Designing a nanobody against an HK97 gp10 family phage protein

The target, an HK97 gp10 family phage protein from a Thermoprotei archaeon: MIKLYRKLGRIALKEFSDIVVDVEYREDRLRIHIVDGSFLDVWFSLTIKGKYAYHWERRFINGTVYRWDNARHEKWRSIGTYPHHFHEGTREKVKPFYAAKSPEDNFRKVLKYIRNYLSSRK

The starting binder, a nanobody of 118 residues: EVQLVESGGGLVQAGGSLRLSCAASGSTSNRLAQRWYRQAPGKQRELVASITRRGNTYYVDSVKGRFTISRDNAENTLYLQMNSLKPEDTAVYYCWDLIKQGGLREYWGQGTQVTVSS

Computed backbone of the complex, before any changes:
């Protein structure tokens, strides 16, 4: 798991240097510090194979949170990509998440979303 | 230990300009980002502008096109050029450094008052 987090950290620093300030390797997750003062936390389960969460924290900025995860909540069973889903801005606004095969490509999808979000709000 | 001192604040008429400076002293090797924040009376502190060590900038919508963040690494000084000032820009302005010293360390200046009269 530590090897995967370091690989993702290198992707963030190399491919997303326009929006990434630095990366922080915490004991249980990777934190990506974003240019607008927000952060993205990346977490992979050590006990449940393939379980993940990407949590973009913006509550301190404008009261919003963006979260991509595959937690199996009955509430989201009707989403076409279940268990994969995306909370857009609030916990209650849920959309499909078309997850990639690799954690690296999922991470890139998430960072591309953030890059586009920050560019659109120019 | 890093100390940040802002200067260049003051009273200015709407439509005017000011340039804020933030002089840093102490060990600033491994600086990752620098920012300007502001706080108006009764409001929470908000980001104004950010610059990364690679020179990538970010501005909040309310100041974009009017404010420019820049720095002089040789003088260890951060700048905020503020043009087309509005009464809504009235606040205490703070500079901020993020420096990697084992872990991530934040440093704040004391603040400088900017007052924009209508």
């Amino acid at each position: 798991m530590i090897k995967l987090y370091r690989k993702l950290g290198r992707i963030a620093l190399k491919e997303f240097s326009d929006i990434v300030v630095d990366v922080e390797y915490r004991e249980d997750r990777l934190r990506i510090h974003i240019v607008d003062g927000s952060f993205l936390d990346v977490w992979f389960s050590l006990t449940i194979k393939g379980k993940y969460a990407y949590h973009w924290e913006r509550r301190f900025i404008n009261g919003t949170v963006y979260r991509w995860d595959n937690a199996r909540h009955e509430k989201w069973r009707s989403i076409g990509t279940y268990p994969h889903h995306f909370h857009e801005g609030t916990r209650e606004k849920v959309k499909p998440f078309y997850a990639a095969k690799s954690p690296e490509d999922n991470f890139r999808k998430v960072l591309k979303y953030i890059r586009n979000y920050l560019s659109s709000r120019k | 230990e890093v100390q940040l001192v802002e200067s260049g604040g003051g009273l200015v008429q709407a439509g005017g300009s000011l340039r804020l400076s933030c002089a840093a002293s102490g060990s600033t090797s491994n600086r990752l980002a620098q920012r300007w924040y502001r706080q108006a009376p009764g409001k929470q502190r908000e980001l104004v502008a950010s610059i990364t060590r690679r020179g990538n900038t970010y501005y909040v919508d309310s100041v974009k096109g009017r404010f420019t963040i820049s720095r002089d690494n040789a003088e260890n000084t951060l700048y905020l050029q503020m043009n087309s000032l509005k009464p809504e820009d009235t606040a205490v302005y703070y500079c901020w450094d993020l420096i990697k010293q084992g872990g991530l360390r934040e440093y704040w200046g004391q603040g400088t008052q900017v007052t924009v009269s209508s």

The site takes in target strand residues V21 to E24, H33, I34 and G37, loop residues S17, D18, V20, V35, D36 and K122, and helix residues L118 and R121. It offers a mix of acidic side chains, hydrophobic valines and backbone groups able to hydrogen bond. Numbering runs sequentially along each chain, without an antibody scheme. Every structure and binding outcome here comes from computation rather than experiment. Each step mutates the current lead, which at first is the starting nanobody.

1. Q: Should I expect R35K with L104N to boost binding? A: No, expect a decline. In the current lead, binder R35 in CDR1 hydrogen bonds to the backbone of target I34, and binder L104 in CDR3 rests against target H33. The variant cannot be placed reliably on the target. Lysine may lack arginine's reach, and polar asparagine may be a poor substitute for leucine, but the two effects cannot be separated.

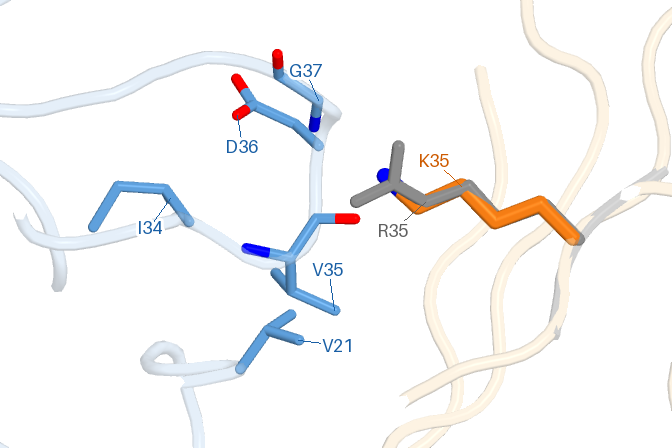
R35K overlaid on the earlier pose, with the old side chain gray, the new one orange, and target V21, I34, V35, D36 and G37 blue. Throughout, dashed lines are the polar contacts of just the one model drawn; a bond that most other predictions lack is treated as absent in the text.

2. Q: Does the L32A variant bind the target more tightly than the current lead does? A: Yes, it is predicted to bind more tightly. Binder L32 in CDR1 lies against target D22, whereas alanine only grazes target V21 and D22. Elsewhere, binder K64 gains a hydrogen bond to the backbone of target K122, and binder L104 gains contact with target D22. Trimming a bulky hydrophobic group beside a carboxylate may let the nanobody settle more comfortably. L32A is carried forward.

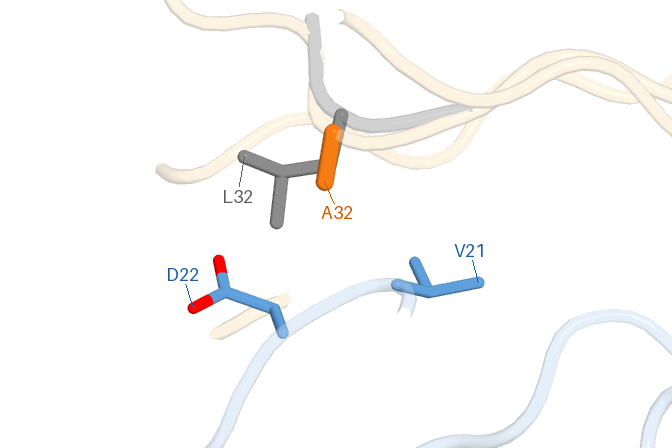
L32A beside target V21 and D22.

3. Q: How do A33K and Y58S together rate as a change to binding? A: Very harmful, most likely. Binder A33 in CDR1 sits against target V21, and binder Y58 in CDR2 covers target V35, D36 and L118. No dependable model of the new complex emerges. A long, charged lysine could crowd the valine, while serine gives up a broad aromatic surface, so either mutation could be responsible.

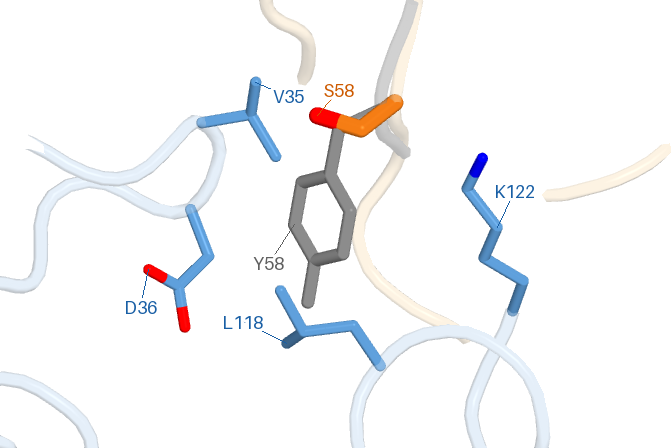
Y58S overlaid on the earlier pose, near target V35, D36, L118 and K122.

4. Q: Should I expect S50H to strengthen binding? A: No, expect a steep decline. Binder S50 in CDR2 hydrogen bonds to the backbone of target V35, and with histidine there the binding arrangement becomes uncertain. A serine that reaches the opposing backbone must lie close to it, so there is probably too little room for a rigid ring.

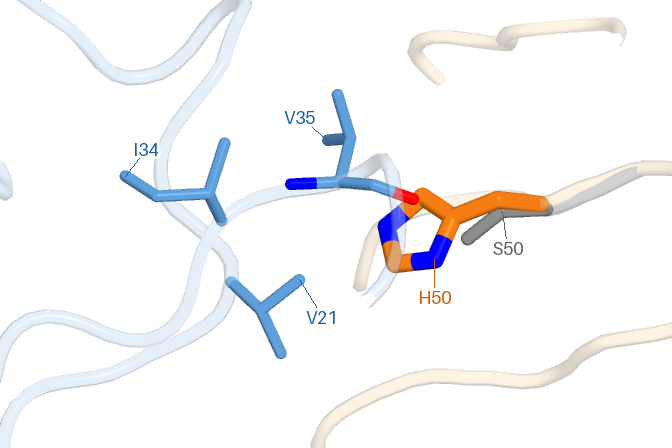
S50H overlaid on the earlier pose, near target V21, I34 and V35.

5. Q: Does the variant with N56R and L104F bind more tightly than the current lead? A: No, it is predicted to bind far less tightly. Binder N56 in CDR2 hydrogen bonds to the backbone of target S17 and touches target D18, while binder L104 meets target D22 and H33. Both replacements are larger and might crowd these surfaces, but without a trustworthy structure for the variant, the cause stays open.

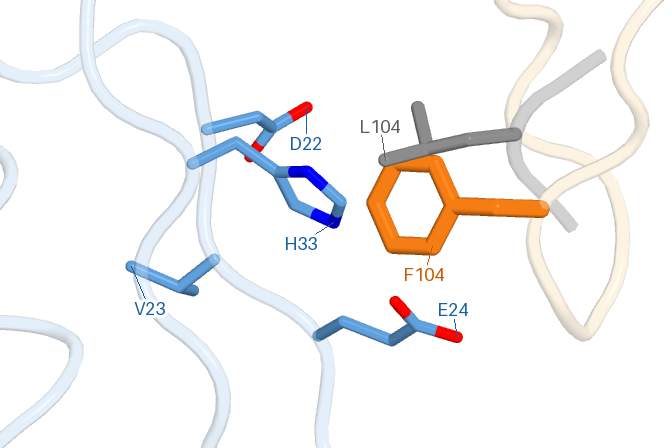
L104F with target D22, V23, E24 and H33.

6. Q: How would you rate R54T with L104V for binding? A: Very harmful, by prediction. Binder R54 in CDR2 leans on target S17, and binder L104 on target D22 and H33. The variant finds no convincing position. Threonine and valine are shorter and branch near the backbone, so they may fall short of those partners. R54T also removes a positive charge near an acidic site, although neither mutation is tested alone.

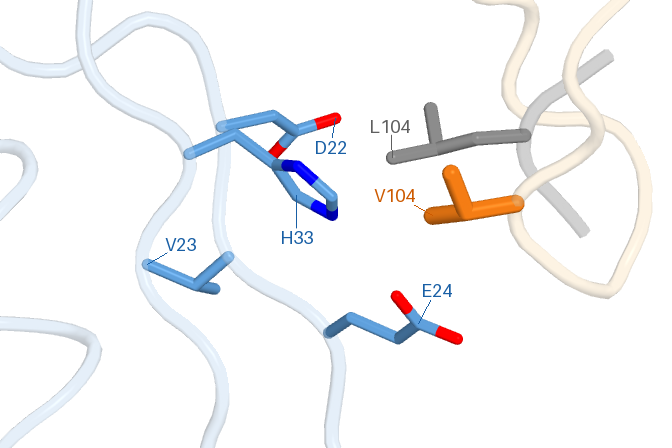
L104V with target D22, V23, E24 and H33.

7. Q: Should I expect S50N with K100R to boost binding? A: Yes, a boost is predicted. Binder K100 in CDR3 forms a salt bridge with target D22. Arginine keeps it and adds a hydrogen bond to the backbone of target V23, as its guanidinium group can donate in several directions. Binder N50 rests against target V35 without serine's hydrogen bond. Binder K64 loses its bond to target K122, and binder L104 its contact with target H33. The arginine plausibly outweighs these losses, but the credit belongs to the pair, and both are carried forward.

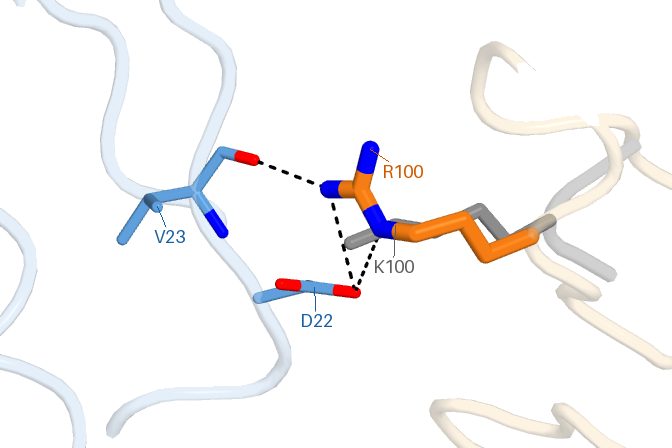
K100R with target D22 and V23.

8. Q: Does the variant with T52R and Y58H hold the target more tightly than the current lead does? A: No, far less tightly in the prediction. Binder T52 in CDR2 only brushes target S17, V20 and V35, while binder Y58 lies across target V35 and D36. The new contacts cannot be assigned with confidence. Arginine may be too large for the space around threonine, and histidine offers a smaller, more polar ring than tyrosine. Either or both could matter.

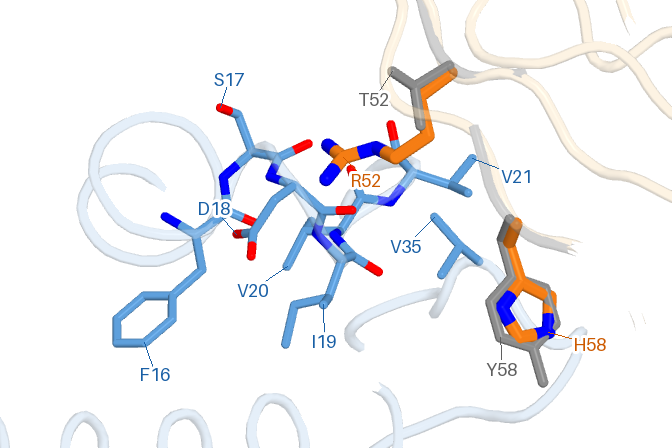
Y58H and T52R overlaid on the earlier pose, near target F16 to V21 and V35.

9. Q: How does N56V with Y58R rate as a change to binding? A: Most likely very harmful. Valine's side chain cannot make the hydrogen bond from binder N56 to the backbone of target S17, and arginine replaces the ring lying on target V35 and D36. A positive charge near that aspartate might seem attractive, yet no reliable complex forms in the model. Ring packing may count for more than charge here, though the second mutation clouds that inference.

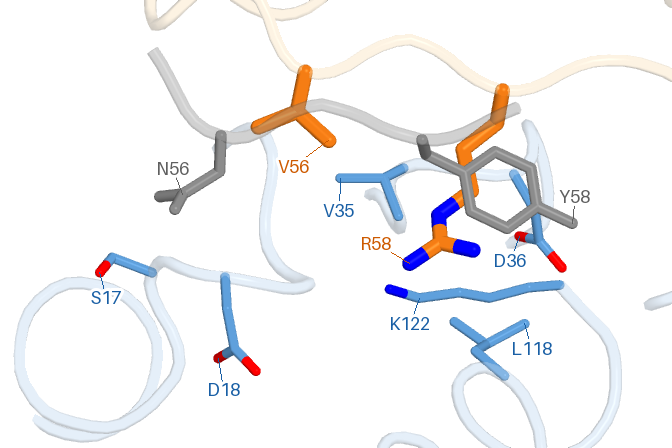
Y58R and N56V with target S17, D18, V35, D36, L118 and K122.

10. Q: Should I expect T28I with N56F to improve binding? A: Yes, expect an improvement. Binder position 28 in CDR1 makes no consistent target contact before or after. Binder F56 gives up asparagine's backbone hydrogen bond and lies against target S17 and D18. A flat ring covering this loop could more than repay the lost bond, which makes N56F the likelier contributor, although an indirect effect of T28I is not excluded. Both mutations join the current lead.

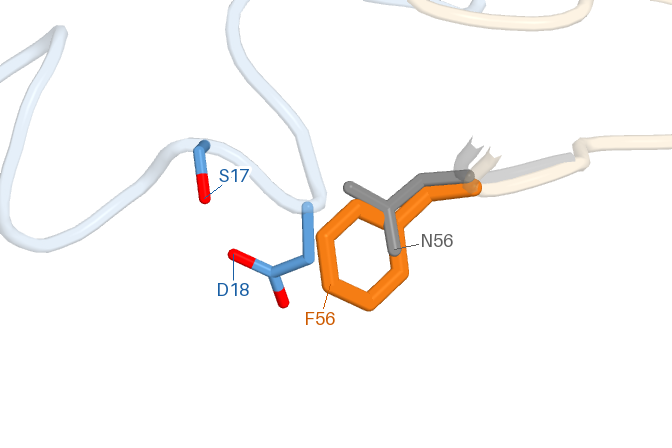
N56F with target S17 and D18.

11. Q: Does the R100T variant bind more tightly than the current lead? A: No, its computed binding is far weaker. Binder R100 holds target D22 by a salt bridge and the backbone of target V23 by a hydrogen bond. Threonine makes neither and scarcely reaches target D22, and binder L104 also loses contact with target E24. This single mutation suggests that position 100 needs length and a positive, hydrogen-donating tip.

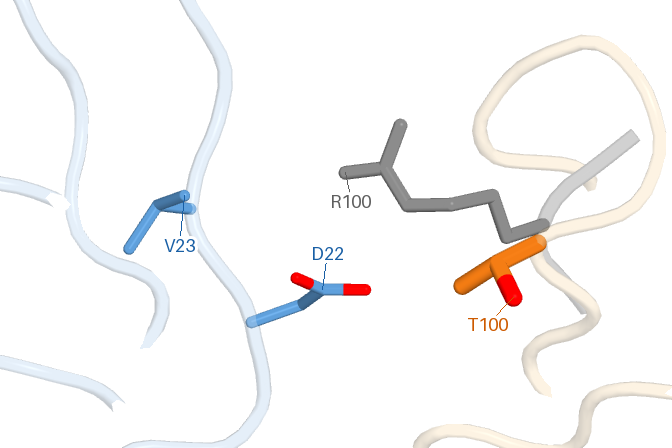
R100T with target D22 and V23.

12. Q: How would you rate R100L for binding? A: It is expected to be very harmful. Leucine has neither the charge that binder R100 offers target D22 nor a side-chain donor for the backbone of target V23, and the variant has no well-defined placement. Hydrophobic bulk appears to be no replacement for those polar interactions.

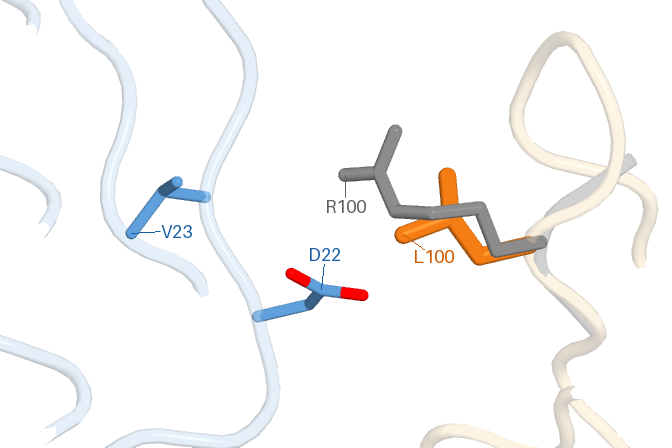
R100L overlaid on the earlier pose, near target D22 and V23.

13. Q: Should I expect Y58S alone to boost binding? A: No, expect a large drop. Binder Y58 spreads over target V35 and D36, and with serine the model no longer settles on a credible complex. Serine retains a hydroxyl but lacks the ring and its reach, so lost packing is the likely cause. This mutation could have been enough to explain step 3, leaving the effect of A33K unknown.

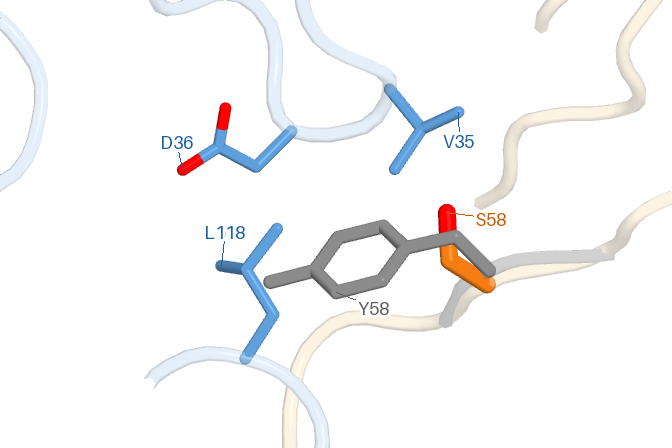
Y58S overlaid on the earlier pose, near target V35, D36 and L118.

14. Q: Does the variant with F56I and Y58G bind more tightly than the current lead? A: No, it is modelled as binding much less tightly. The binder loses the ring on target S17 and D18 as well as the ring on target V35 and D36, and where it then sits is unclear. Given step 13, glycine at position 58 could account for the decline, so little can be concluded about isoleucine at 56.

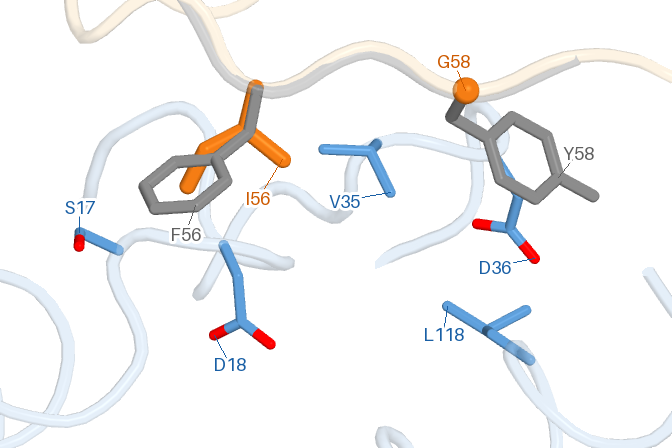
F56I and Y58G overlaid on the earlier pose, near target S17, D18, V35, D36 and L118.

15. Q: How does F56Y rate as a change to binding? A: Harmful, according to the prediction. Binder Y56 rests on target S17 and D18 just as phenylalanine does, so the contacts do not explain the decline. One possibility is that the added hydroxyl sheds water without finding a good partner.

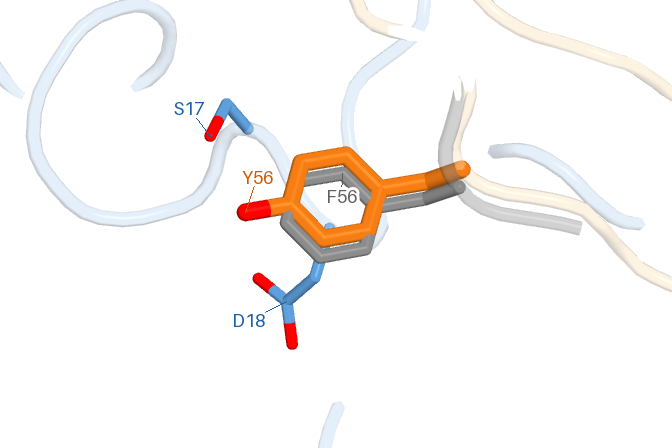
F56Y with target S17 and D18.

16. Q: Should I expect R54I with R100T to strengthen binding? A: No, expect a sharp decline. In the current lead, binder R54 hydrogen bonds to target S17, and binder R100 engages target D22 and V23. With both arginines gone, the variant cannot be positioned with any certainty. R100T alone brings a large predicted loss in step 11, so the cost of R54I remains unresolved.

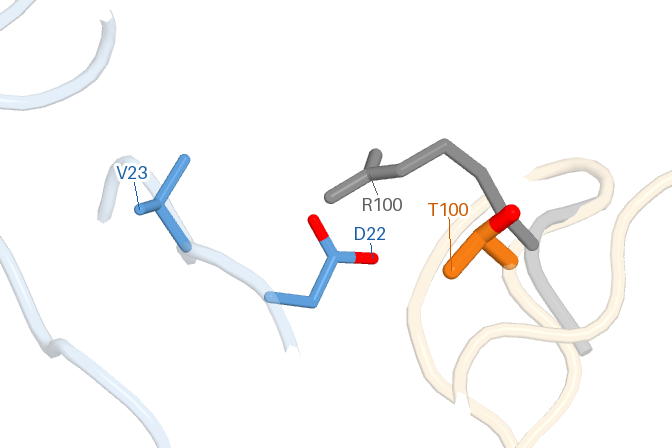
R100T beside target D22 and V23.

The best design overall comes from step 10 and carries T28I, L32A, S50N, N56F and K100R. It is predicted to bind far better than the starting nanobody, and its interface is modelled with confidence.

Its sequence: EVQLVESGGGLVQAGGSLRLSCAASGSISNRAAQRWYRQAPGKQRELVANITRRGFTYYVDSVKGRFTISRDNAENTLYLQMNSLKPEDTAVYYCWDLIRQGGLREYWGQGTQVTVSS

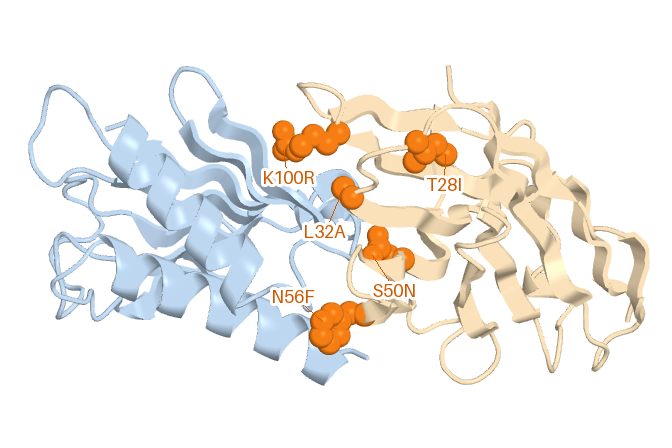
The whole final complex, with the target pale blue, the binder pale orange and the side chains that differ from the start as orange spheres.

What does this target want from a binder? The predictions most clearly favor a long, positive side chain at binder position 100, with arginine reaching both target D22 and the V23 backbone, and tyrosine at binder position 58 across target V35 and D36. They also favor phenylalanine over tyrosine at binder position 56, against target S17 and D18, and alanine over leucine at binder position 32, beside target D22. Binder position 50 accommodates a compact polar residue, serine or asparagine, next to target V35.

The supporting contacts are less certain, because none is tested in isolation. In the final model, binder A33 meets target V21, binder R35 bonds to the backbone of target I34, and binder framework residue L47 lies on target D36. Binder R53 forms a salt bridge with target D22, binder R54 bonds to target S17, and binder L104 covers target D22 and E24. Keeping these is the cautious choice. Above all, the predictions argue against a shorter, uncharged side chain at binder position 100, loss of the tyrosine ring at 58, and histidine at 50.